# Fitting a nanobody to arsenate reductase

The starting design is a nanobody that sets all three of its binding loops, CDR1 to CDR3, against arsenate reductase from Rhodobacterales.

Target: MKIYGLKNCDTCRKALKSMEGSLMVDIRTDGMPEGLLEQAYAQFGSKLLNTRSTTWRGLSEEERGGEPLALLRAHPALMKRPLIERDGELFLGWDQNTRAALGVS

Starting binder: DVQLVESGGGLVQPGGSLRLSCAASGDVVDFDAMGWYRQAPGKQRELVATIFDDGYTNYADSVKGRFTISRDNAKNTVYLQMNSLRPEDTAVYYCNAKSDVDDDTIVEYWGQGTLVTVSS

Predicted structure:
Amino acid sequence: MKIYGLKNCDTCRKALKSMEGSLMVDIRTDGMPEGLLEQAYAQFGSKLLNTRSTTWRGLSEEERGGEPLALLRAHPALMKRPLIERDGELFLGWDQNTRAALGVS
Amino acid sequence: DVQLVESGGGLVQPGGSLRLSCAASGDVVDFDAMGWYRQAPGKQRELVATIFDDGYTNYADSVKGRFTISRDNAKNTVYLQMNSLRPEDTAVYYCNAKSDVDDDTIVEYWGQGTLVTVSS
């Protein structure tokens, strides 16, 4: 089970602590496996894009109007986090539904 | 705690150059962005330049082509090279750093400022 996120993300650290045997992948330094971002975007669509982020706020109006998947490839910090992968299944965030699906209290 | 300390301000003639530095110290965190703001007397604080963790940079239109922001990742230090300075660049320059600790939560840090005066 892998947790894709950032070292400075509080929610990512909570997920890592809650799931014994999981591994955190820092997407800023280690990147993401080829195809995973595309799979996540196909499943979550626009929910994957964090338009409240510092990086988003730093983009021009022209750049913000670009294709979301291309933006996510260019700026990994735009991805909402954590993105959790277990046995080929993807989960986004750490809400109660996600915790229940992963068997975490 | 994180502290941002600016240096490199001073008095310079129009057309001159200065290099500002901002060193982050304390509990070291990954910053999503570091940058410079400035505030002239009687004016609102304005963004000058930002450098993001992925190397992307953004500049105010008024400084494009004259100022260059850069970062030394090993030292958590950001620099602002200011060339072709004009009297209207006179301001207190503040270092800023931002960390996105959650999807909707940004923690901001500010330095105390360094004065740049461009005068004939």

Numbering is sequential along each chain, with no antibody scheme, and residues belong to the binder unless assigned to the target. Asp30 and Asp32 in CDR1 join Asp53 in CDR2 in salt bridges to target Arg28. Phe52 and Tyr56, also in CDR2, lie along the target stretch from Thr54 to Glu63. CDR3 hydrogen-bonds to the target's Asn8, Asp10, Thr11, Asn50, Thr54 and Arg81, often through its backbone.

Every structure and outcome here is computed, and none comes from an experiment. Each mutant is made from the running best, initially the starting design, and only improvements are carried forward.

## The CDR3 loop

Predicted binding to the target is reduced after changing aspartate 103 to proline. Asp103 rests against target Lys80 and hydrogen-bonds to target Asn50 and Arg81, whereas proline only grazes the surface. Proline lacks both a carboxylate and a backbone NH, which probably explains the loss.

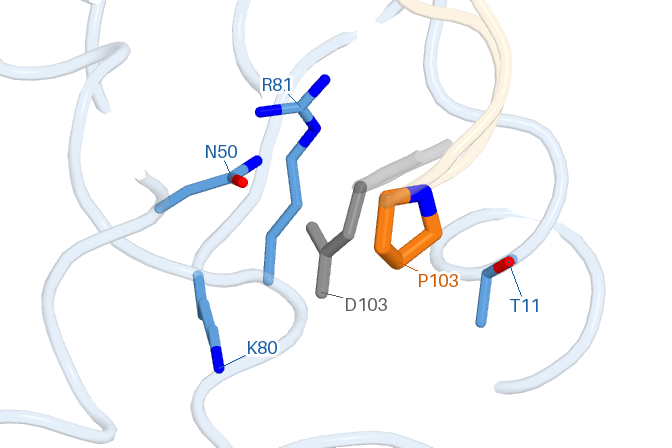
Aspartate 103 (gray) to proline (orange), with target Thr11, Asn50, Lys80 and Arg81 in blue. These views use one predicted model apiece and draw its polar contacts as dashes; the discussion ignores those that don't recur across predictions.

For aspartate 100 to glycine, the model gives greatly impaired binding. Asp100 hydrogen-bonds to target Thr54 with its side chain and to target Asn8 and Arg81 with its backbone. The mutant cannot be placed reliably, perhaps because glycine removes an anchor and loosens the loop.

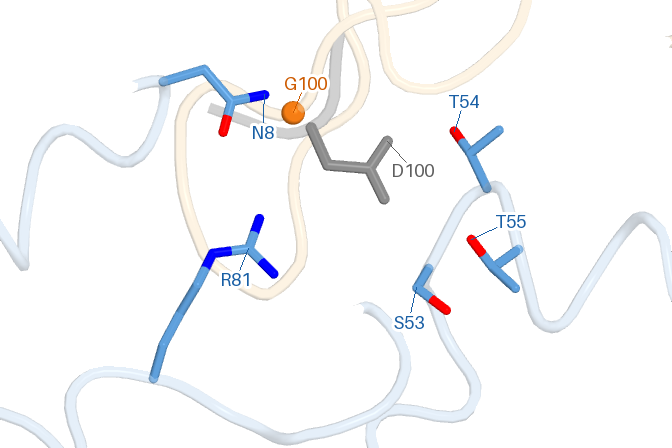
Aspartate 100 to glycine, overlaid on the earlier pose near target Asn8, Thr54 and Arg81.

Changing isoleucine 106 to glycine sends predicted binding far below the running best. Ile106 lies against target Thr54, and without its side chain no dependable pose emerges. Its bulk may also help support CDR3.

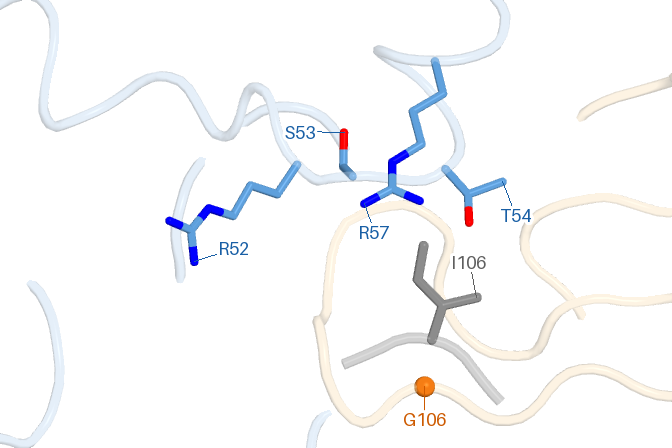
Isoleucine 106 to glycine, overlaid on the earlier pose near target Arg52, Thr54 and Arg57.

Aspartate 100 to leucine with aspartate 104 to glutamate is predicted to reduce affinity sharply. Leucine cannot reproduce the side-chain hydrogen bonds to target Thr54, although glutamate could in principle keep Asp104's salt bridge to target Arg52. The pose is uncertain, and the two effects cannot be separated.

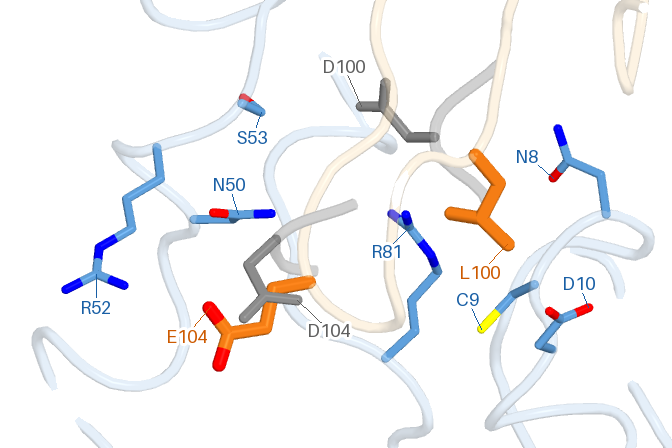
Aspartate 100 to leucine and aspartate 104 to glutamate, with target Asn8, Arg52 and Arg81.

## CDR1 and CDR3

Predicted affinity for the aspartate 30 to glutamate mutant stays about the same, so aspartate remains. The longer side chain keeps the salt bridge to target Arg28 and adds packing against target Lys7 and Arg28, but it is still near the like charge of target Asp26.

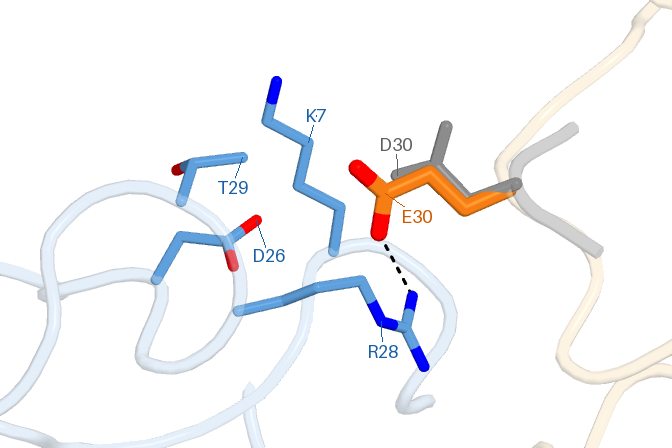
Aspartate 30 to glutamate, with target Lys7, Asp26 and Arg28.

After aspartate 30 to serine and valine 101 to alanine, expected binding is much reduced. Serine gives up the charge that pairs with target Arg28, while alanine trims a residue whose backbone bonds to that of target Asp10. No reliable pose shows which matters more.

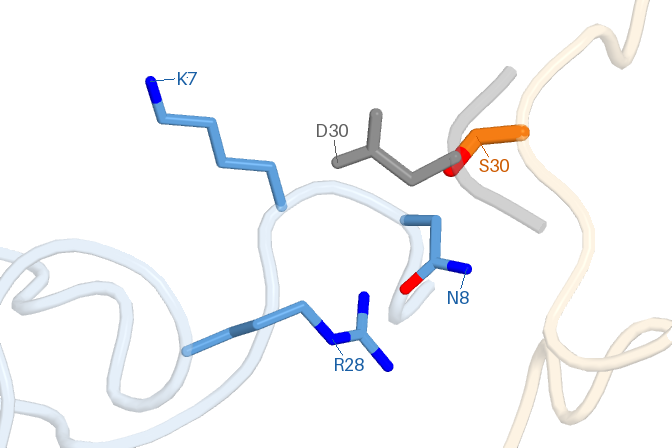
Aspartate 30 to serine, with target Lys7, Asn8 and Arg28.

For aspartate 100 to leucine with aspartate 103 to leucine, the model gives severely impaired binding. The aspartate side chains hydrogen-bond to target Thr54 and Arg81, respectively. The mutant has no settled pose, plausibly because hydrocarbon cannot satisfy those polar partners.

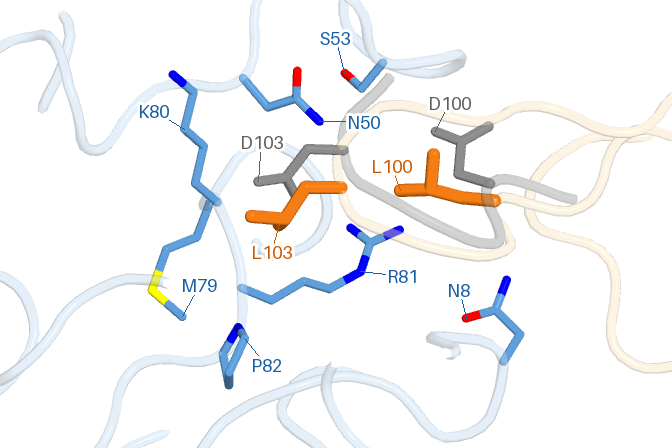
Aspartates 100 and 103 to leucine, overlaid on the earlier pose near target Asn8, Asn50 and Arg81.

## CDR2 against the target helices

Phenylalanine 52 to leucine with tyrosine 56 to threonine raises predicted binding, and this mutant becomes the running best. Leu52 stays against target Thr55 and Gly58 but leaves target Thr54. Thr56 only skims the surface, giving up tyrosine's packing on target Leu59, Glu63 and His75 and its hydrogen bond to that glutamate. Lost contacts do not explain a gain, though smaller side chains may let the loop sit more comfortably.

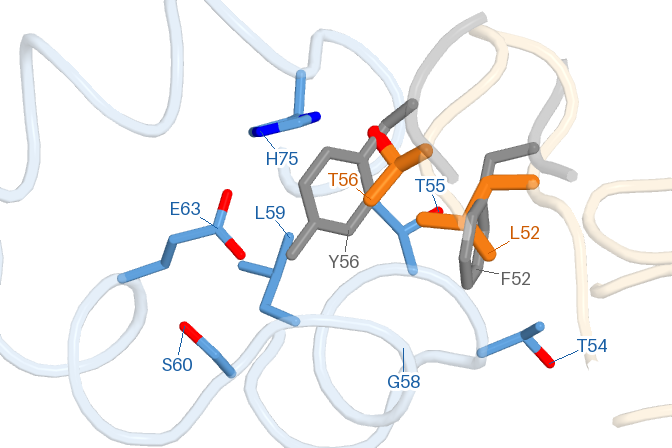
Phenylalanine 52 to leucine and tyrosine 56 to threonine, with target Thr55, Gly58, Glu63 and His75.

## Around target Asn8, Asp10 and Arg28

Valine 101 to tryptophan, compared with the new running best, is predicted to reduce affinity greatly. Tryptophan keeps the backbone bond to target Asp10 and adds packing there, but Asp100 loses its hydrogen bond to target Asn8, as does Asp103 to target Arg81. The large ring seems to disturb its neighbors.

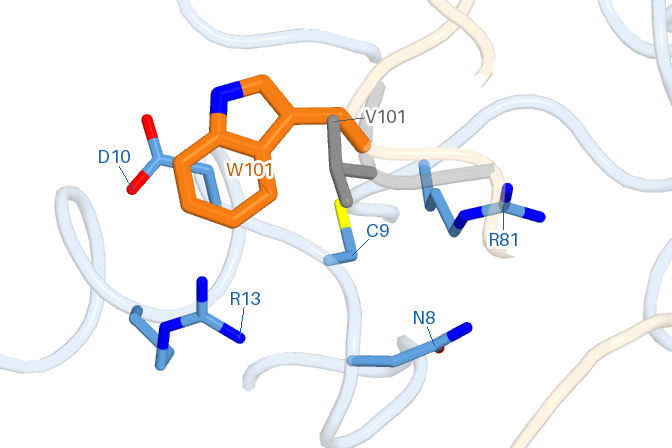
Valine 101 to tryptophan, with target Asn8, Asp10 and Arg81.

Predicted affinity for the aspartate 32 to tyrosine mutant falls steeply. Asp32 hydrogen-bonds to target Asn8, pairs with target Arg28 and touches target Thr54. A bulky neutral ring probably cannot serve this junction, and the mutant has no trustworthy pose.

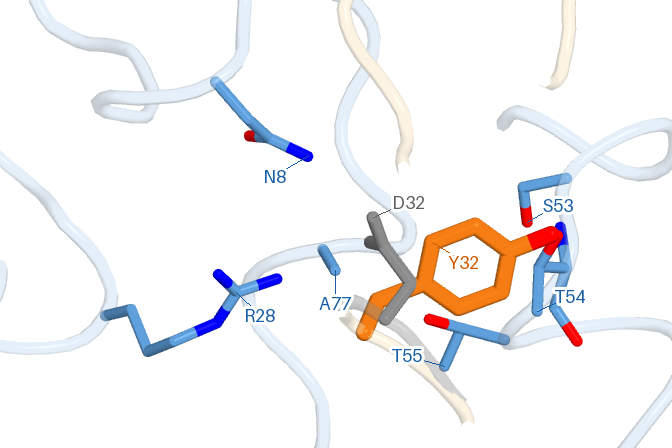
Aspartate 32 to tyrosine, overlaid on the earlier pose near target Asn8, Arg28 and Thr54.

After valine 101 to asparagine and isoleucine 106 to threonine, computed binding is reduced. The backbone bond to target Asp10 survives, and position 106, by now only brushing the target, stays marginal. These contacts leave the decline unexplained.

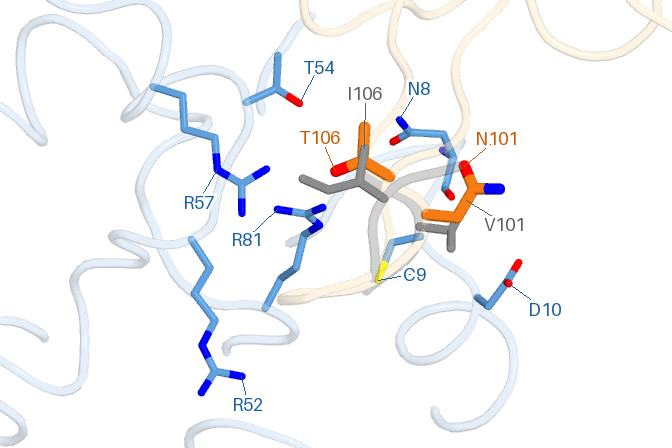
Valine 101 to asparagine and isoleucine 106 to threonine, with target Asp10 and Thr54.

For aspartate 30 to glutamate on the current running best, the model gives improved binding, and the replacement is kept. Glu30 loses aspartate's salt bridge to target Lys7, retains the one to target Arg28, and lies against target Lys7, Asn8 and Arg28. The same replacement was neutral before CDR2 changed, and did not then pack against target Asn8. The value of extra reach apparently depends on the rest of the binder.

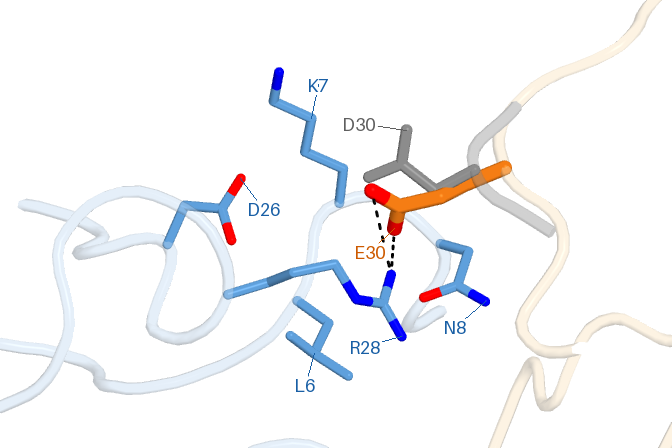
Aspartate 30 to glutamate, with target Lys7, Asn8, Asp26 and Arg28.

Valine 101 to tryptophan with aspartate 103 to proline puts predicted binding far below the running best. The original residues hydrogen-bond to target Asp10, Asn50 and Arg81, while the mutant cannot be positioned with confidence. Each replacement was also unfavorable alone.

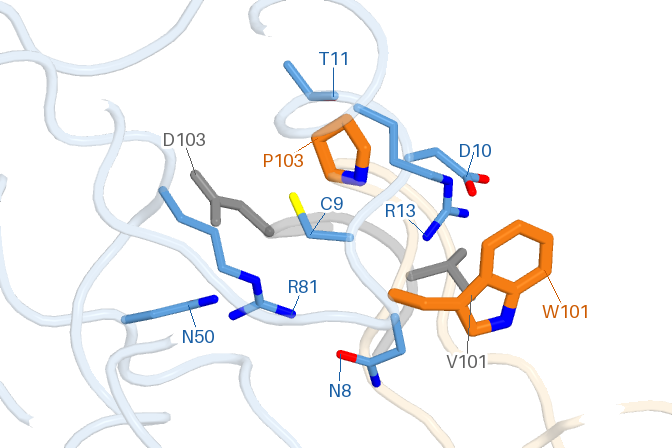
Valine 101 to tryptophan and aspartate 103 to proline, overlaid on the earlier pose near target Asp10 and Asn50.

Aspartate 54 to glutamate with valine 101 to tryptophan is predicted to reduce affinity sharply. Glu54 keeps the hydrogen bond to target His75 and adds packing, but as tryptophan settles against target Asp10, Asp100 again loses its bond to target Asn8. Given its effect alone, tryptophan is the likelier cause.

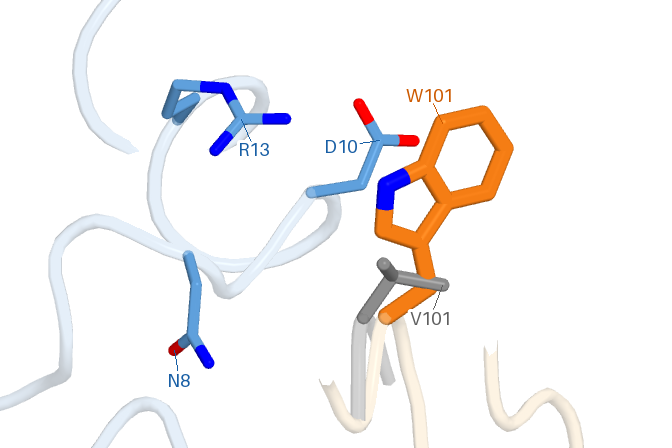
Valine 101 to tryptophan, with target Asn8, Asp10 and Arg13.

Predicted affinity for the mutant combining aspartate 53 to glutamine and aspartate 54 to glutamate goes up, making it the running best. Gln53 trades a salt bridge to target Arg28 for a hydrogen bond. Glu54 leaves target His75, takes up a salt bridge to that arginine and rests on target Pro76. The longer pair may surround the arginine better, though neither replacement can take sole credit.

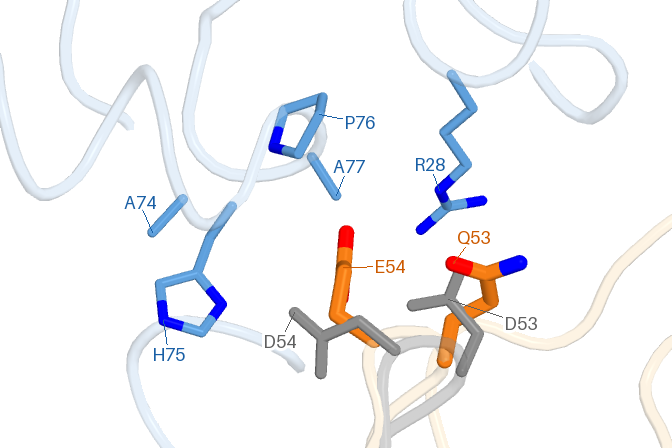
Aspartate 53 to glutamine and aspartate 54 to glutamate, with target Arg28, His75 and Pro76.

## Across the three loops

After valine 101 to tryptophan in this background, predicted binding is greatly reduced. The backbone bond to target Asp10 holds, but Asp102 loses its hydrogen bonds to target Thr11. Again the cost appears to fall on a neighbor.

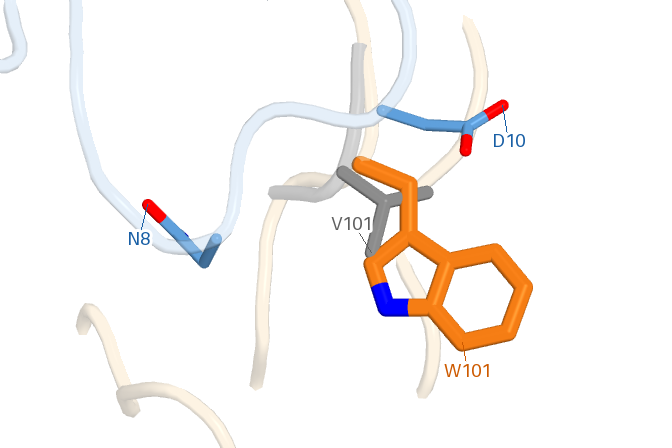
Valine 101 to tryptophan, with target Asn8 and Asp10.

For glutamate 30 to aspartate with aspartate 103 to proline, the model gives impaired binding. Asp30 keeps the salt bridge to target Arg28 and gains backbone hydrogen bonds, but sits near the negative charge of target Asp26. Proline forfeits the contacts with target Asn50, Lys80 and Arg81. Either replacement could contribute.

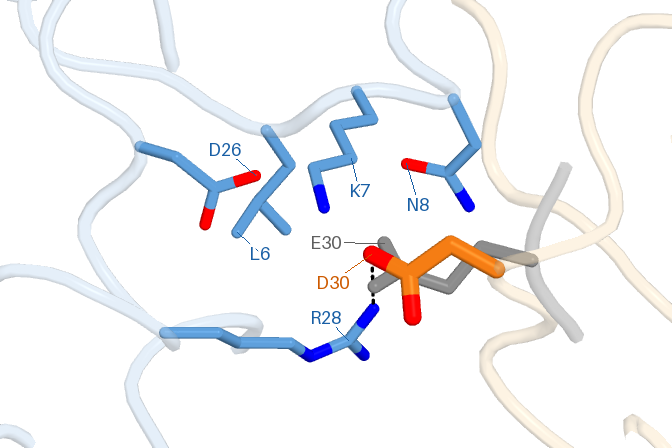
Glutamate 30 to aspartate, with target Asn8, Asp26 and Arg28.

Leucine 52 to phenylalanine with aspartate 104 to glutamate brings predicted binding down. Phe52 regains target Thr54, and Glu104 pairs with target Arg52 where Asp104 no longer makes a lasting contact. However, Asp32 and Gln53 lose their polar links to target Arg28, which may outweigh those gains.

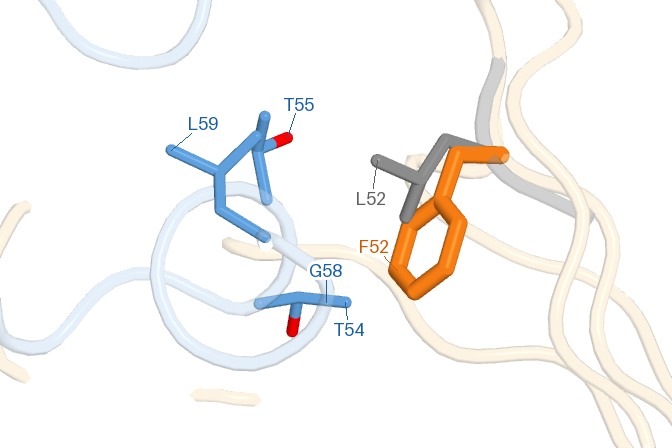
Leucine 52 to phenylalanine, with target Thr54, Thr55 and Gly58.

Valine 101 to tryptophan with glutamate 108 to aspartate is predicted to reduce affinity greatly. Neither residue at 108 engages the target consistently, and position 101 keeps its backbone bond. Elsewhere, Glu30 loses packing on target Asn8 and Arg28, and Gln53 loses its hydrogen bond. Tryptophan is again the probable cause.

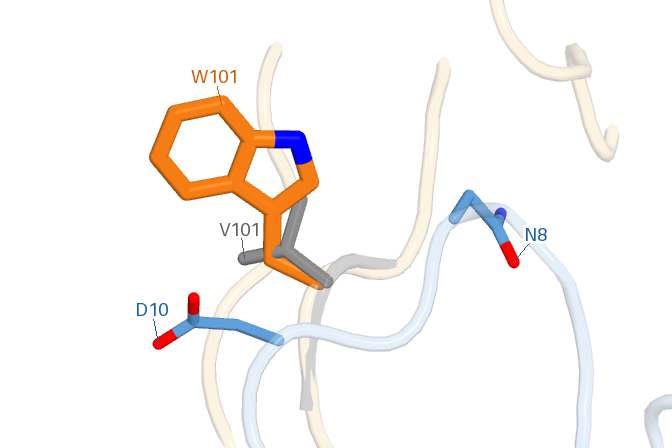
Valine 101 to tryptophan, beside target Asn8 and Asp10.

## The whole interface

The best design carries aspartate 30 to glutamate, phenylalanine 52 to leucine, aspartate 53 to glutamine, aspartate 54 to glutamate and tyrosine 56 to threonine. It is predicted to bind far better than the start, with a confidently modelled interface.

Final binder: DVQLVESGGGLVQPGGSLRLSCAASGDVVEFDAMGWYRQAPGKQRELVATILQEGTTNYADSVKGRFTISRDNAKNTVYLQMNSLRPEDTAVYYCNAKSDVDDDTIVEYWGQGTLVTVSS

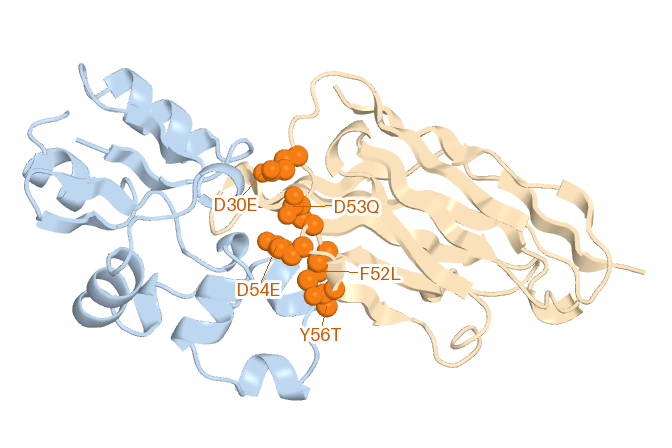
The final complex, with the target pale blue, the binder pale orange and the replaced side chains as orange spheres.

The predictions favor a binder that surrounds target Arg28 with acidic and polar side chains: Glu30, Asp32 and Glu54 for salt bridges, and Gln53 for a hydrogen bond. Near target Thr55 and Gly58, they prefer leucine 52 and threonine 56, as a pair, to the original aromatics.

In CDR3, they favor the starting residues. Asp100 links the target's Asn8, Thr54 and Arg81, compact Val101 pairs its backbone with target Asp10, Asp102 bonds to target Thr11, and Asp103 reaches target Asn50, Lys80 and Arg81.

They disfavor bulky rings at 32 and 101, glycine at 100 or 106, and proline at 103, and both mutants containing leucine 100 also fare poorly. On this largely polar surface, added packing is not expected to help when it displaces the hydrogen bonds around it.